Nanobody against an MbtH family protein: working through the interface one round at a time

Target, an MbtH family protein from Streptomyces triticirhizae (possibly one domain of it): MDSITAYARYDADWHIFVHEGDRSLGYCAGHPEEEFDPEDGTAALREGGWEVTGPWVEVPADAPDAEEGQWAAPVVRIAPETETVL

Starting nanobody: QVQLQESGGGLVQAGGSLTLSCAVSGLTFSSYEMGWFRQAPGKEREFVAAINRSGGSTYYTDSVKGRFTISRDNAKNTVFLQMNSLKPEDTAVYYCAAARFLWMGTDDPEVGVDYWGQGTQVTVSS

Backbone model:
């Protein structure tokens, strides 16, 4: 099972992208601020149904995933309820 | 009390244009991302367009790119959707949406929406 990672990426403003491996699970329209605020990133993810499970960390410029964003955090999908009930 | 009130819908011939407006009250408008969604008969409501808080970034579903333009006037608490080159498949009820954080490219793009308008009908005849 691939882990799910949220990336914060600057492209005119800060966007949040959620990936499971190389699969995109969604993204959030960004904030117009110059600096990324991890608390805003965590709040945006929670609004989108994702729980941040670890710290936001800067992605090194030479990392394999540097093109995904400048900040990353591990996330899980918030499970609102059991979908299969008989 | 938050209200989102759409206007500008109507009947138009294919190839024509309409401008939708959404007047917003009861919230700090400049703190919200705004969007337009639409629902055709018998279909699920779908994302159409979004605009960030300042109006500096806009986003569109593929079927409307190049034809529709979203904009906002934060001094008037109003968001707009300019619809050009209208097609019969654009026929739907159009809804204004407000969210602190609008989500796109997901299975449920409505997940982050805090407030909805009542909708305005757009009908495009052949």
């Amino acid at each position: 099972m691939d882990s799910i990672t949220a990336y914060a990426r600057y492209d005119a403003d800060w966007h949040i992208f959620v990936h499971e491996g190389d699969r995109s699970l969604g993204y959030c329209a960004g904030h117009p601020e110059e600096e990324f605020d991890p608390e805003d990133g965590t709040a945006a993810l929670r609004e989108g149904g994702w729980e941040v499970t670890g710290p936001w960390v800067e992605v090194p410029a030479d990392a394999p995933d540097a093109e995904e964003g400048q900040w990353a955090a591990p996330v899980v999908r918030i499970a609102p309820e059991t979908e299969t009930v008989l | 009390q938050v209200q989102l009130q759409e206007s500008g819908g109507g009947l138009v011939q294919a190839g024509g244009s309409l401008t939708l407006s959404c007047a917003v009250s009861g919230l700090t408008f400049s703190s919200y991302e705004m969007g337009w969604f639409r629902q055709a008969p018998g279909k699920e409501r779908e994302f159409v367009a979004a605009i960030n808080r300042s109006g500096g970034s806009t986003y569109y579903t593929d079927s409307v790119k190049g034809r529709f333009t979203i904009s906002r006037d934060n001094a008037k608490n109003t968001v707009f959707l300019q619809m050009n080159s209208l097609k019969p498949e654009d026929t739907a009820v159009y809804y204004c949406a407000a969210a602190r954080f609008l989500w796109m490219g997901t299975d449920d793009p409505e997940v982050g929406v805090d407030y909805w308008g009542q909708g305005t009908q757009v009908t495009v005849s052949s």

MbtH-like proteins are small partners of the enzymes that build nonribosomal peptides. Every structure and every ranking discussed here comes from a model's prediction, and nothing has been measured at the bench. Residues are numbered sequentially along each chain as shown, so the nanobody numbers don't follow an antibody scheme.

The site on the target has three parts. Its strands supply a mostly nonpolar surface, including Val18, Leu25, Gly26, Tyr27, Cys28 and Trp50. A helix adds Ala43, Ala44, Leu45 and the acidic Glu47. Loops bring Asp11 and Asp13 on one side and Ala29, Gly30, His31 and Pro32 on another. In the starting nanobody, CDR3 does most of the work: Trp103 sits among the strand and helix residues, while the backbones of Leu102 and Met104 pair with those of target Ala29 and Tyr27. CDR2 reaches the loops, with Asn52 hydrogen-bonded to Asp13 and Tyr59 to His15. Each round below changes the template, meaning the best design so far.

The first round makes R53E/Y59Q/G112N. In the template, binder Arg53 (CDR2) has no lasting target contact, Tyr59 (CDR2) hydrogen-bonds to target His15 and rests against His15 and Ala29, and Gly112 (CDR3) lies just within reach of Glu47. The triple mutant ranks worse, so the template stays. The model finds no reliable placement for it, so there are no new contacts to read. Gln59 gives up an aromatic ring, which may contribute, but the set can't be split.

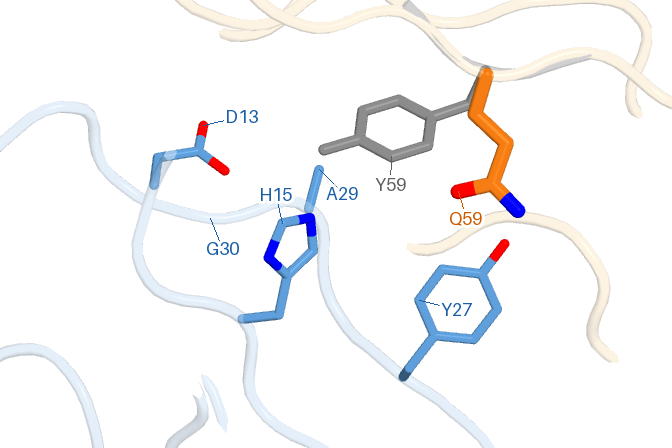
Y59Q laid onto the earlier design's pose, with the old side chain in gray, the new one in orange and target residues including His15 and Ala29 in blue. Each close-up shows one of several predicted models, with close polar atoms joined by dashes; the text counts only contacts that most of the models share.

The second round is N52L/F101L/L102V. Binder Asn52 (CDR2) hydrogen-bonds to target Asp13; in CDR3, Phe101 covers Cys28, Ala43, Ala44 and Glu47, and Leu102 pairs backbone to backbone with Ala29. This set comes out behind in the prediction and is dropped, again without a trustworthy pose. One likely factor is that leucine at 52 can't hydrogen-bond to Asp13 through its side chain, though the other two mutations could matter as much.

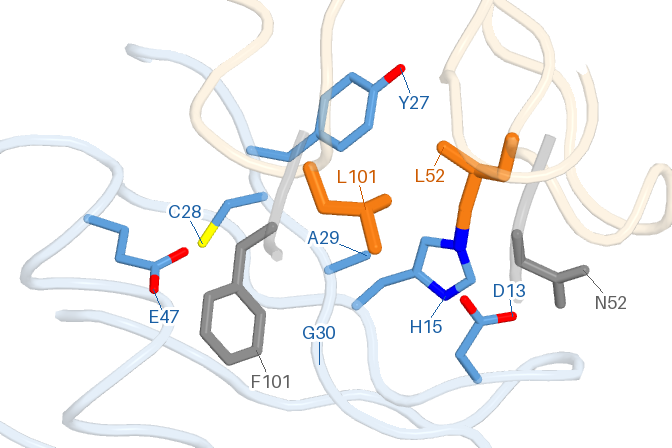
F101L and N52L near target residues including Asp13, Cys28 and Glu47.

Next comes R53V/S54N/L102F. Arg53 and Ser54, neighbors in CDR2, make no steady contact with the target, and Leu102 has its backbone pairing with Ala29. Predicted affinity increases, and the triple mutant becomes the template. Val53 and Asn54 now both rest on target Pro32, and Phe102 lies lightly against Tyr27, Cys28 and Ala29. Nonpolar valine plausibly suits proline better than a charged arginine does, but the round doesn't show which mutation matters most.

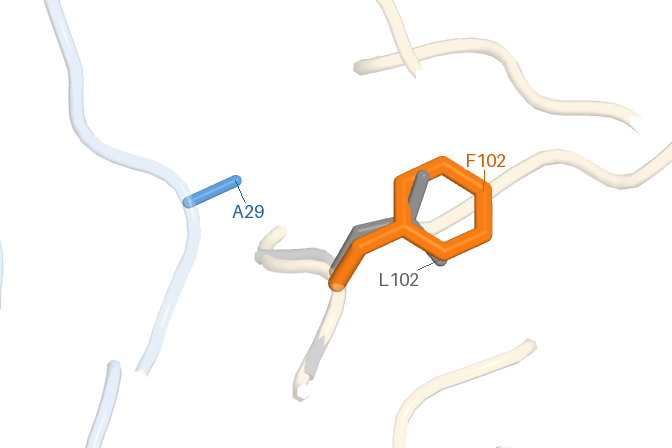
L102F beside target Ala29.

F101Y is a single mutation in CDR3. In the current template, Phe101 packs against target Cys28, His31 and Ala44. The tyrosine version ranks better and is carried forward. Tyr101 touches the same three residues, so the contacts don't explain the predicted gain. What can be said is that the aromatic ring is kept and a hydroxyl is added.

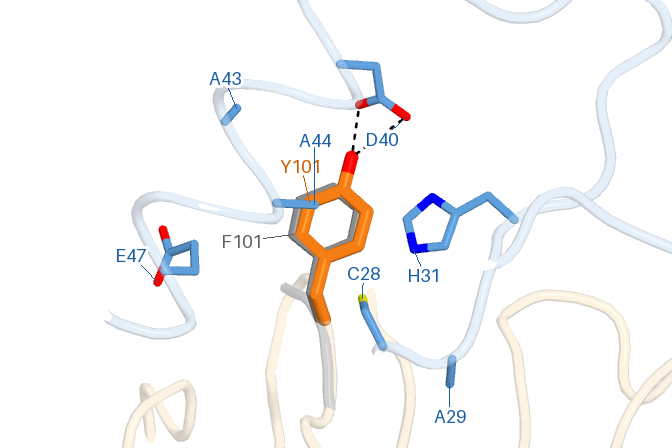
F101Y among target residues including Cys28, His31, Ala44 and Glu47.

T106D, also alone, changes a CDR3 residue that only grazes target Leu25 and Gly26. It is predicted to weaken binding by a large margin, and the template is kept. No dependable pose comes back. A likely reason is that Asp106 puts a negative charge beside a largely nonpolar patch, where threonine is small and neutral.

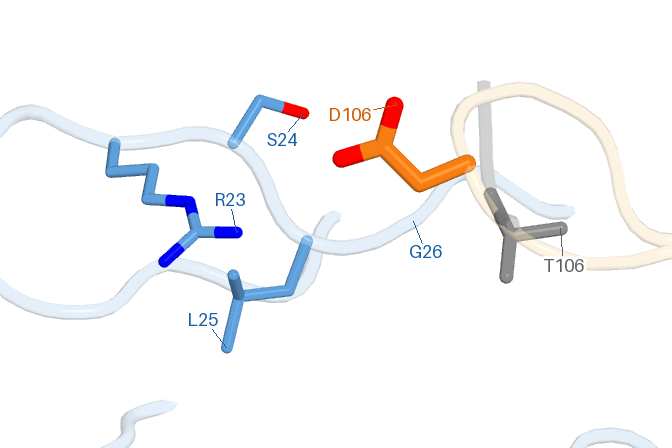
T106D near target Arg23, Ser24, Leu25 and Gly26.

The next round combines N54L/Y59W/R100M. Binder Asn54 rests on Pro32, Tyr59 bonds to His15 and packs on His15 and Ala29, and Arg100 (CDR3) forms a salt bridge with target Glu47 while its backbone hydrogen-bonds to His31. The combination ranks worse and is set aside. Leu54 still covers Pro32, and Trp59 packs on His15, Tyr27 and Ala29 but has no hydrogen bond to His15. Met100 has only a faint contact with His31. Methionine is uncharged and can't replace the salt bridge to Glu47, which may be part of the predicted loss.

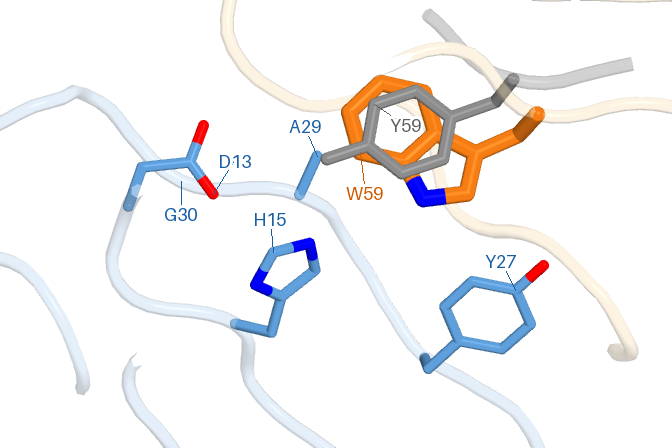
Y59W beside target residues including His15, Tyr27 and Ala29.

N52K tests position 52 by itself. The template's Asn52 holds a hydrogen bond to target Asp13. With lysine there, the design comes out behind in the prediction, so asparagine stays. Yet the local contacts look richer: Lys52 forms a salt bridge with Asp13, hydrogen-bonds to the backbone of Gly30 and packs on Ala29, while Tyr101 gains contact with Glu47. Elsewhere, Val53 leaves Pro32 and Phe102 loses its backbone pairing with Ala29. Perhaps those losses outweigh the new charge pair.

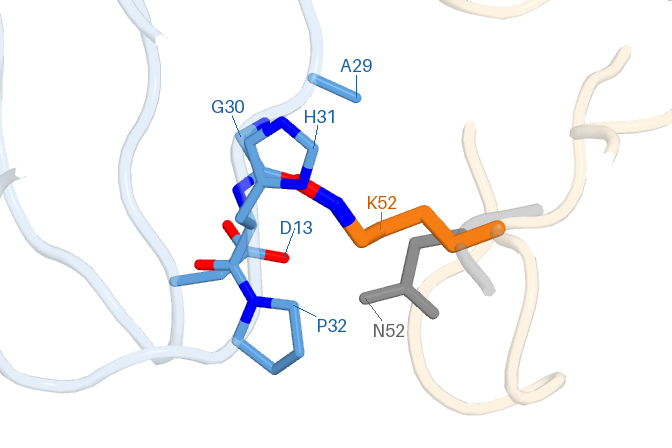
N52K near target residues including Asp13, Ala29 and Gly30.

M104L/D114N changes two CDR3 positions. Met104 pairs through its backbone with target Tyr27 and packs on Tyr27 and Ala29, whereas Asp114 sits close to Glu47, acid near acid. The pair is predicted to strengthen binding and becomes the template. Leu104 keeps the backbone pairing and the packing on Tyr27, Asn114 lightly touches Glu47, and Tyr101 now packs on Glu47. Removing a like charge next to Glu47 is a reasonable explanation, though M104L may share the credit.

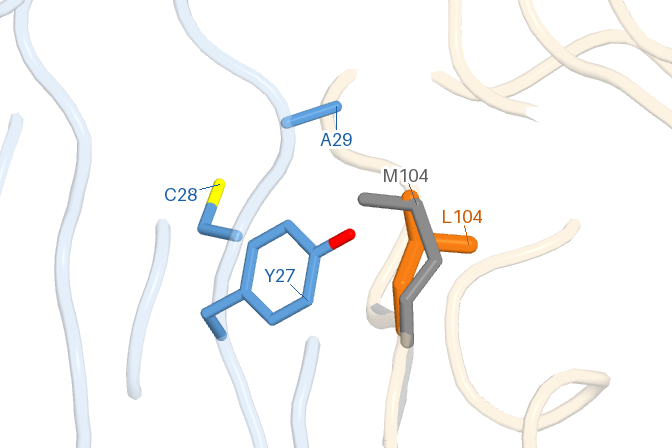
M104L beside target Tyr27, Cys28 and Ala29.

N52T/L104W/G112P follows. Before the change, Asn52 bonds to Asp13, Leu104 pairs with and packs on Tyr27, and Gly112 brushes Glu47. The set ranks far worse, and the template is unchanged. It has no credible pose, so the contacts can't say why. Tryptophan is much bulkier than leucine and may not fit at 104, but the other two mutations are just as open to blame.

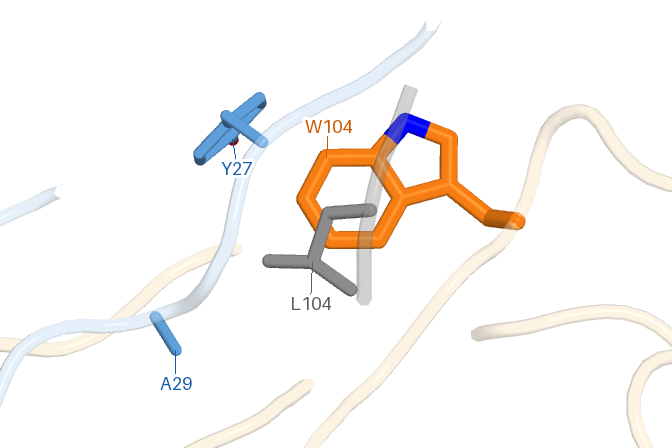
L104W laid onto the earlier design's pose, near target Tyr27 and Ala29.

N52D/G112P keeps the proline and puts an acid at 52, where Asn52 had hydrogen-bonded to Asp13. Gly112 is again only at the edge of Glu47. Predicted affinity decreases, and the pair is not kept. Asp52 now lies close to Asp13, and Pro112 touches Glu47 as faintly as glycine did. Binder Ser57 (CDR2) also loses its hydrogen bond to Asp13, and Tyr59 its packing on His15. Repulsion between the two acids is a plausible cause, with the proline's share unknown.

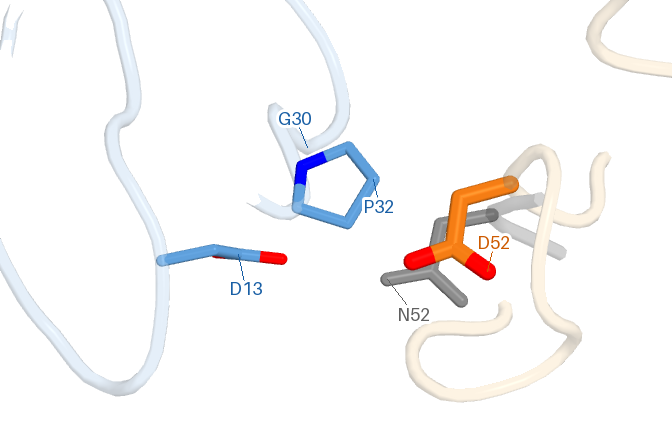
N52D near target Asp13, Gly30 and Pro32.

G112N now appears alone, replacing the glycine that barely meets target Glu47. The result is a large predicted loss, and glycine is retained. Oddly, the Asn112 side chain gains a hydrogen bond to the backbone of Glu47. The contacts don't account for the drop; a side chain where glycine had none may simply be hard to accommodate.

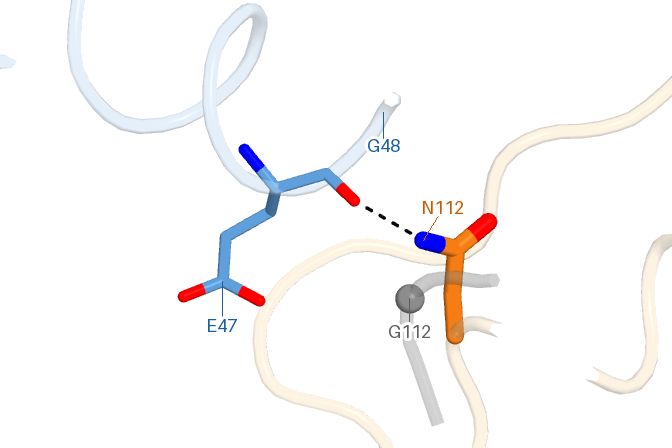
G112N beside target Glu47 and Gly48.

Then comes Y59W/F102P/T106P. Tyr59 at this stage hydrogen-bonds to His15 and to the backbone of Gly30 and packs on His15, Tyr27 and Ala29. Phe102 pairs through its backbone with Ala29, and Thr106 skims Leu25 and Gly26. This version ranks far worse and is discarded, with no pose worth trusting. Proline lacks the backbone N-H of other residues, so it may disturb pairing along CDR3, but the round can't separate that from Y59W.

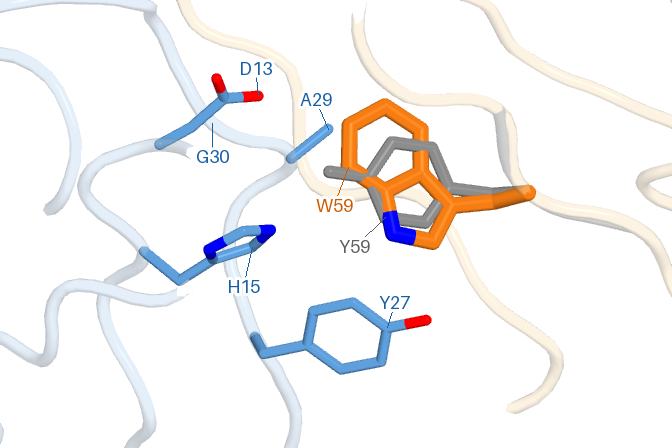
Y59W laid onto the earlier design's pose, near target residues including His15, Tyr27 and Gly30.

E33D/S57R/L104Y spans all three CDRs. Glu33 (CDR1) packs on target Ala29, Ser57 hydrogen-bonds to Asp13, and Leu104 has its pairing and packing with Tyr27. The triple mutant comes out ahead in the prediction and is the new template. Arg57 forms a salt bridge with Asp13 and a hydrogen bond to the backbone of Asp11. Tyr104 repeats leucine's contacts, and Asp33 just reaches His31. Tyr101 also picks up Trp14, and binder Asp107 a salt bridge with target Arg77. Against that, Asn52 loses its bond to Asp13, and Tyr59 its contacts with His15. Arginine's positive charge facing an acidic loop is the likeliest help.

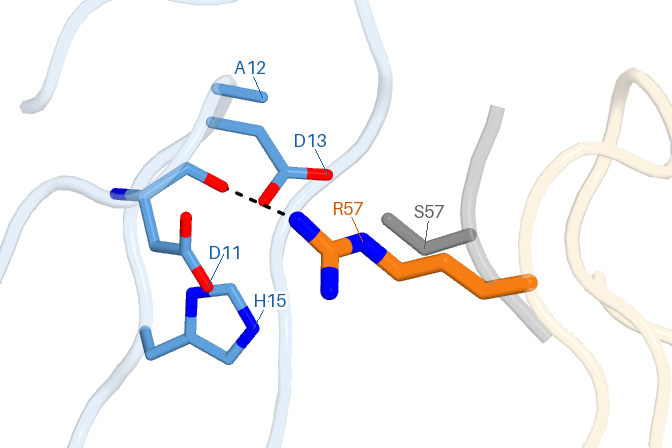
S57R near target Asp11, Ala12, Asp13 and His15.

D33V/R100L/W103T reaches the center of the interface. Asp33 lightly touches His31, and Arg100 hydrogen-bonds to His31 through its backbone. Trp103 packs across Val18, Gly26, Tyr27, Cys28, Ala44, Leu45, Gly48 and Trp50, with its side chain hydrogen-bonded to the backbone of Ala44. The set is predicted to weaken binding greatly, and the template stands. No clear pose remains. Threonine is far smaller than tryptophan and not aromatic, so it probably can't fill that surface, though the companions may add to the loss.

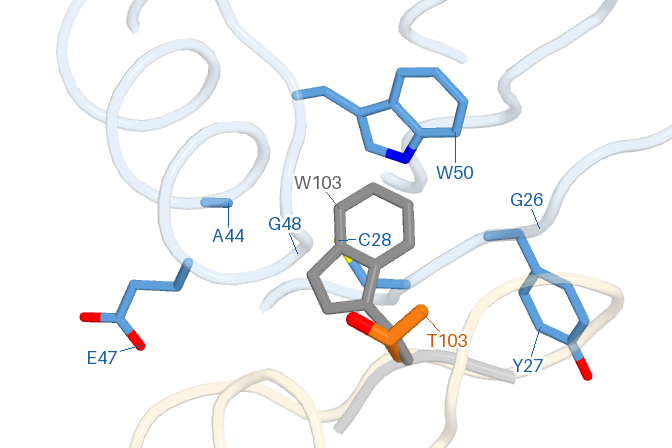
W103T laid onto the earlier design's pose, among target residues including Tyr27, Cys28, Ala44 and Trp50.

Y104L/G105E/D107L returns leucine to 104 and changes two nearby CDR3 residues. Tyr104 pairs with and packs on Tyr27, Gly105 barely meets Leu25 and Gly26, and Asp107 has the salt bridge with Arg77. Together they rank better and are carried forward. Leu104 keeps its pairing and packs on Tyr27 and Ala29, and Glu105 packs on Tyr27. Leu107 has no steady contact, so the Arg77 salt bridge is gone. Asp33 and Tyr59 gain hydrogen bonds to His31 and His15, and Asn52 one to the backbone of Gly30, while Val53 leaves His31. The recovered CDR2 contacts may outweigh the lost salt bridge, but no single mutation earns the credit.

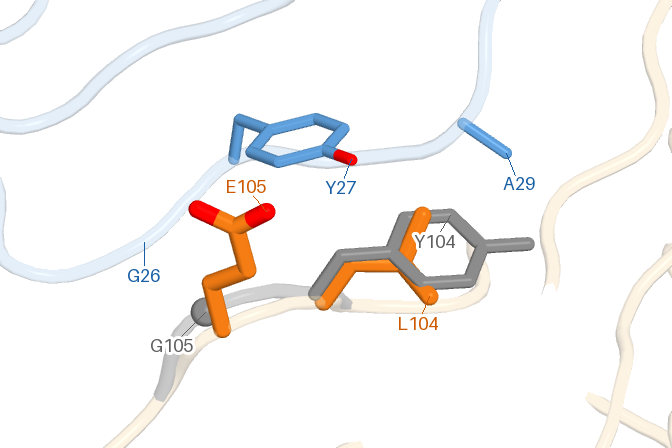
Y104L and G105E near target Gly26, Tyr27 and Ala29.

The last round is F102Q/E105L. Phe102 pairs through its backbone with Ala29, and Glu105 packs on Tyr27. The double mutant shows a large predicted loss and is not adopted. It has no confident placement, and the contacts don't reveal which change is responsible.

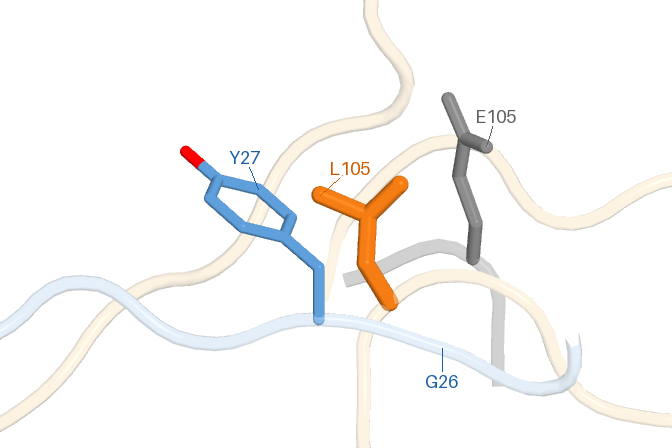
E105L beside target Gly26 and Tyr27.

The template from the Y104L/G105E/D107L round is therefore the overall best, and it ranks far better than the starting nanobody.

Final design: QVQLQESGGGLVQAGGSLTLSCAVSGLTFSSYDMGWFRQAPGKEREFVAAINVNGGRTYYTDSVKGRFTISRDNAKNTVFLQMNSLKPEDTAVYYCAAARYFWLETLDPEVGVNYWGQGTQVTVSS

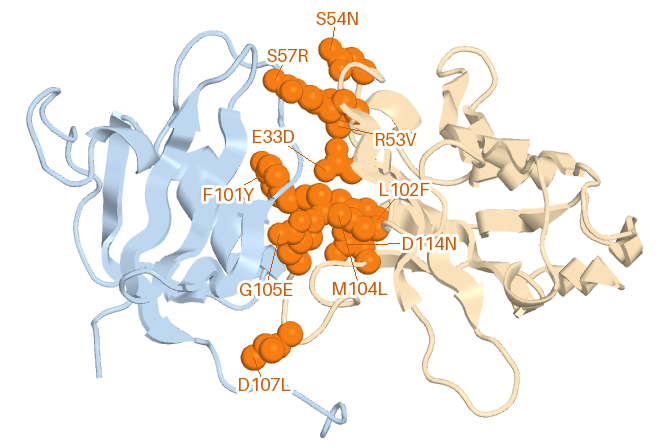
The whole final complex, with the target in pale blue, the binder in pale orange and the side chains that differ from the start as orange spheres.

So what does this target want from a binder? The predictions favor a large aromatic at 103 to fill the strand and helix surface, although its loss was only tried in company. At 101 they favor tyrosine over phenylalanine, a clean comparison. Tyrosine at 59 links His15, Gly30 and Ala29; glutamine and tryptophan there appear only in sets that rank worse. Around the acidic loop, arginine at 57 suits Asp11 and Asp13, while asparagine at 52 does better than lysine in a direct test, and aspartate there meets a like charge. Valine at 53 and asparagine at 54 cover Pro32.

Along CDR3, backbone pairing at 102 and 104 recurs in the better designs. Phenylalanine serves at 102, and 104 accepts leucine, methionine or tyrosine, with tryptophan seen only in a set that fails badly. Keep glycine at 112, since asparagine alone is costly, and avoid aspartate at 106. Near Glu47, a neutral asparagine at 114 looks preferable to an acid, though that change came with another. Glutamate at 105 also arrived in a group, so treat it as promising, not proven.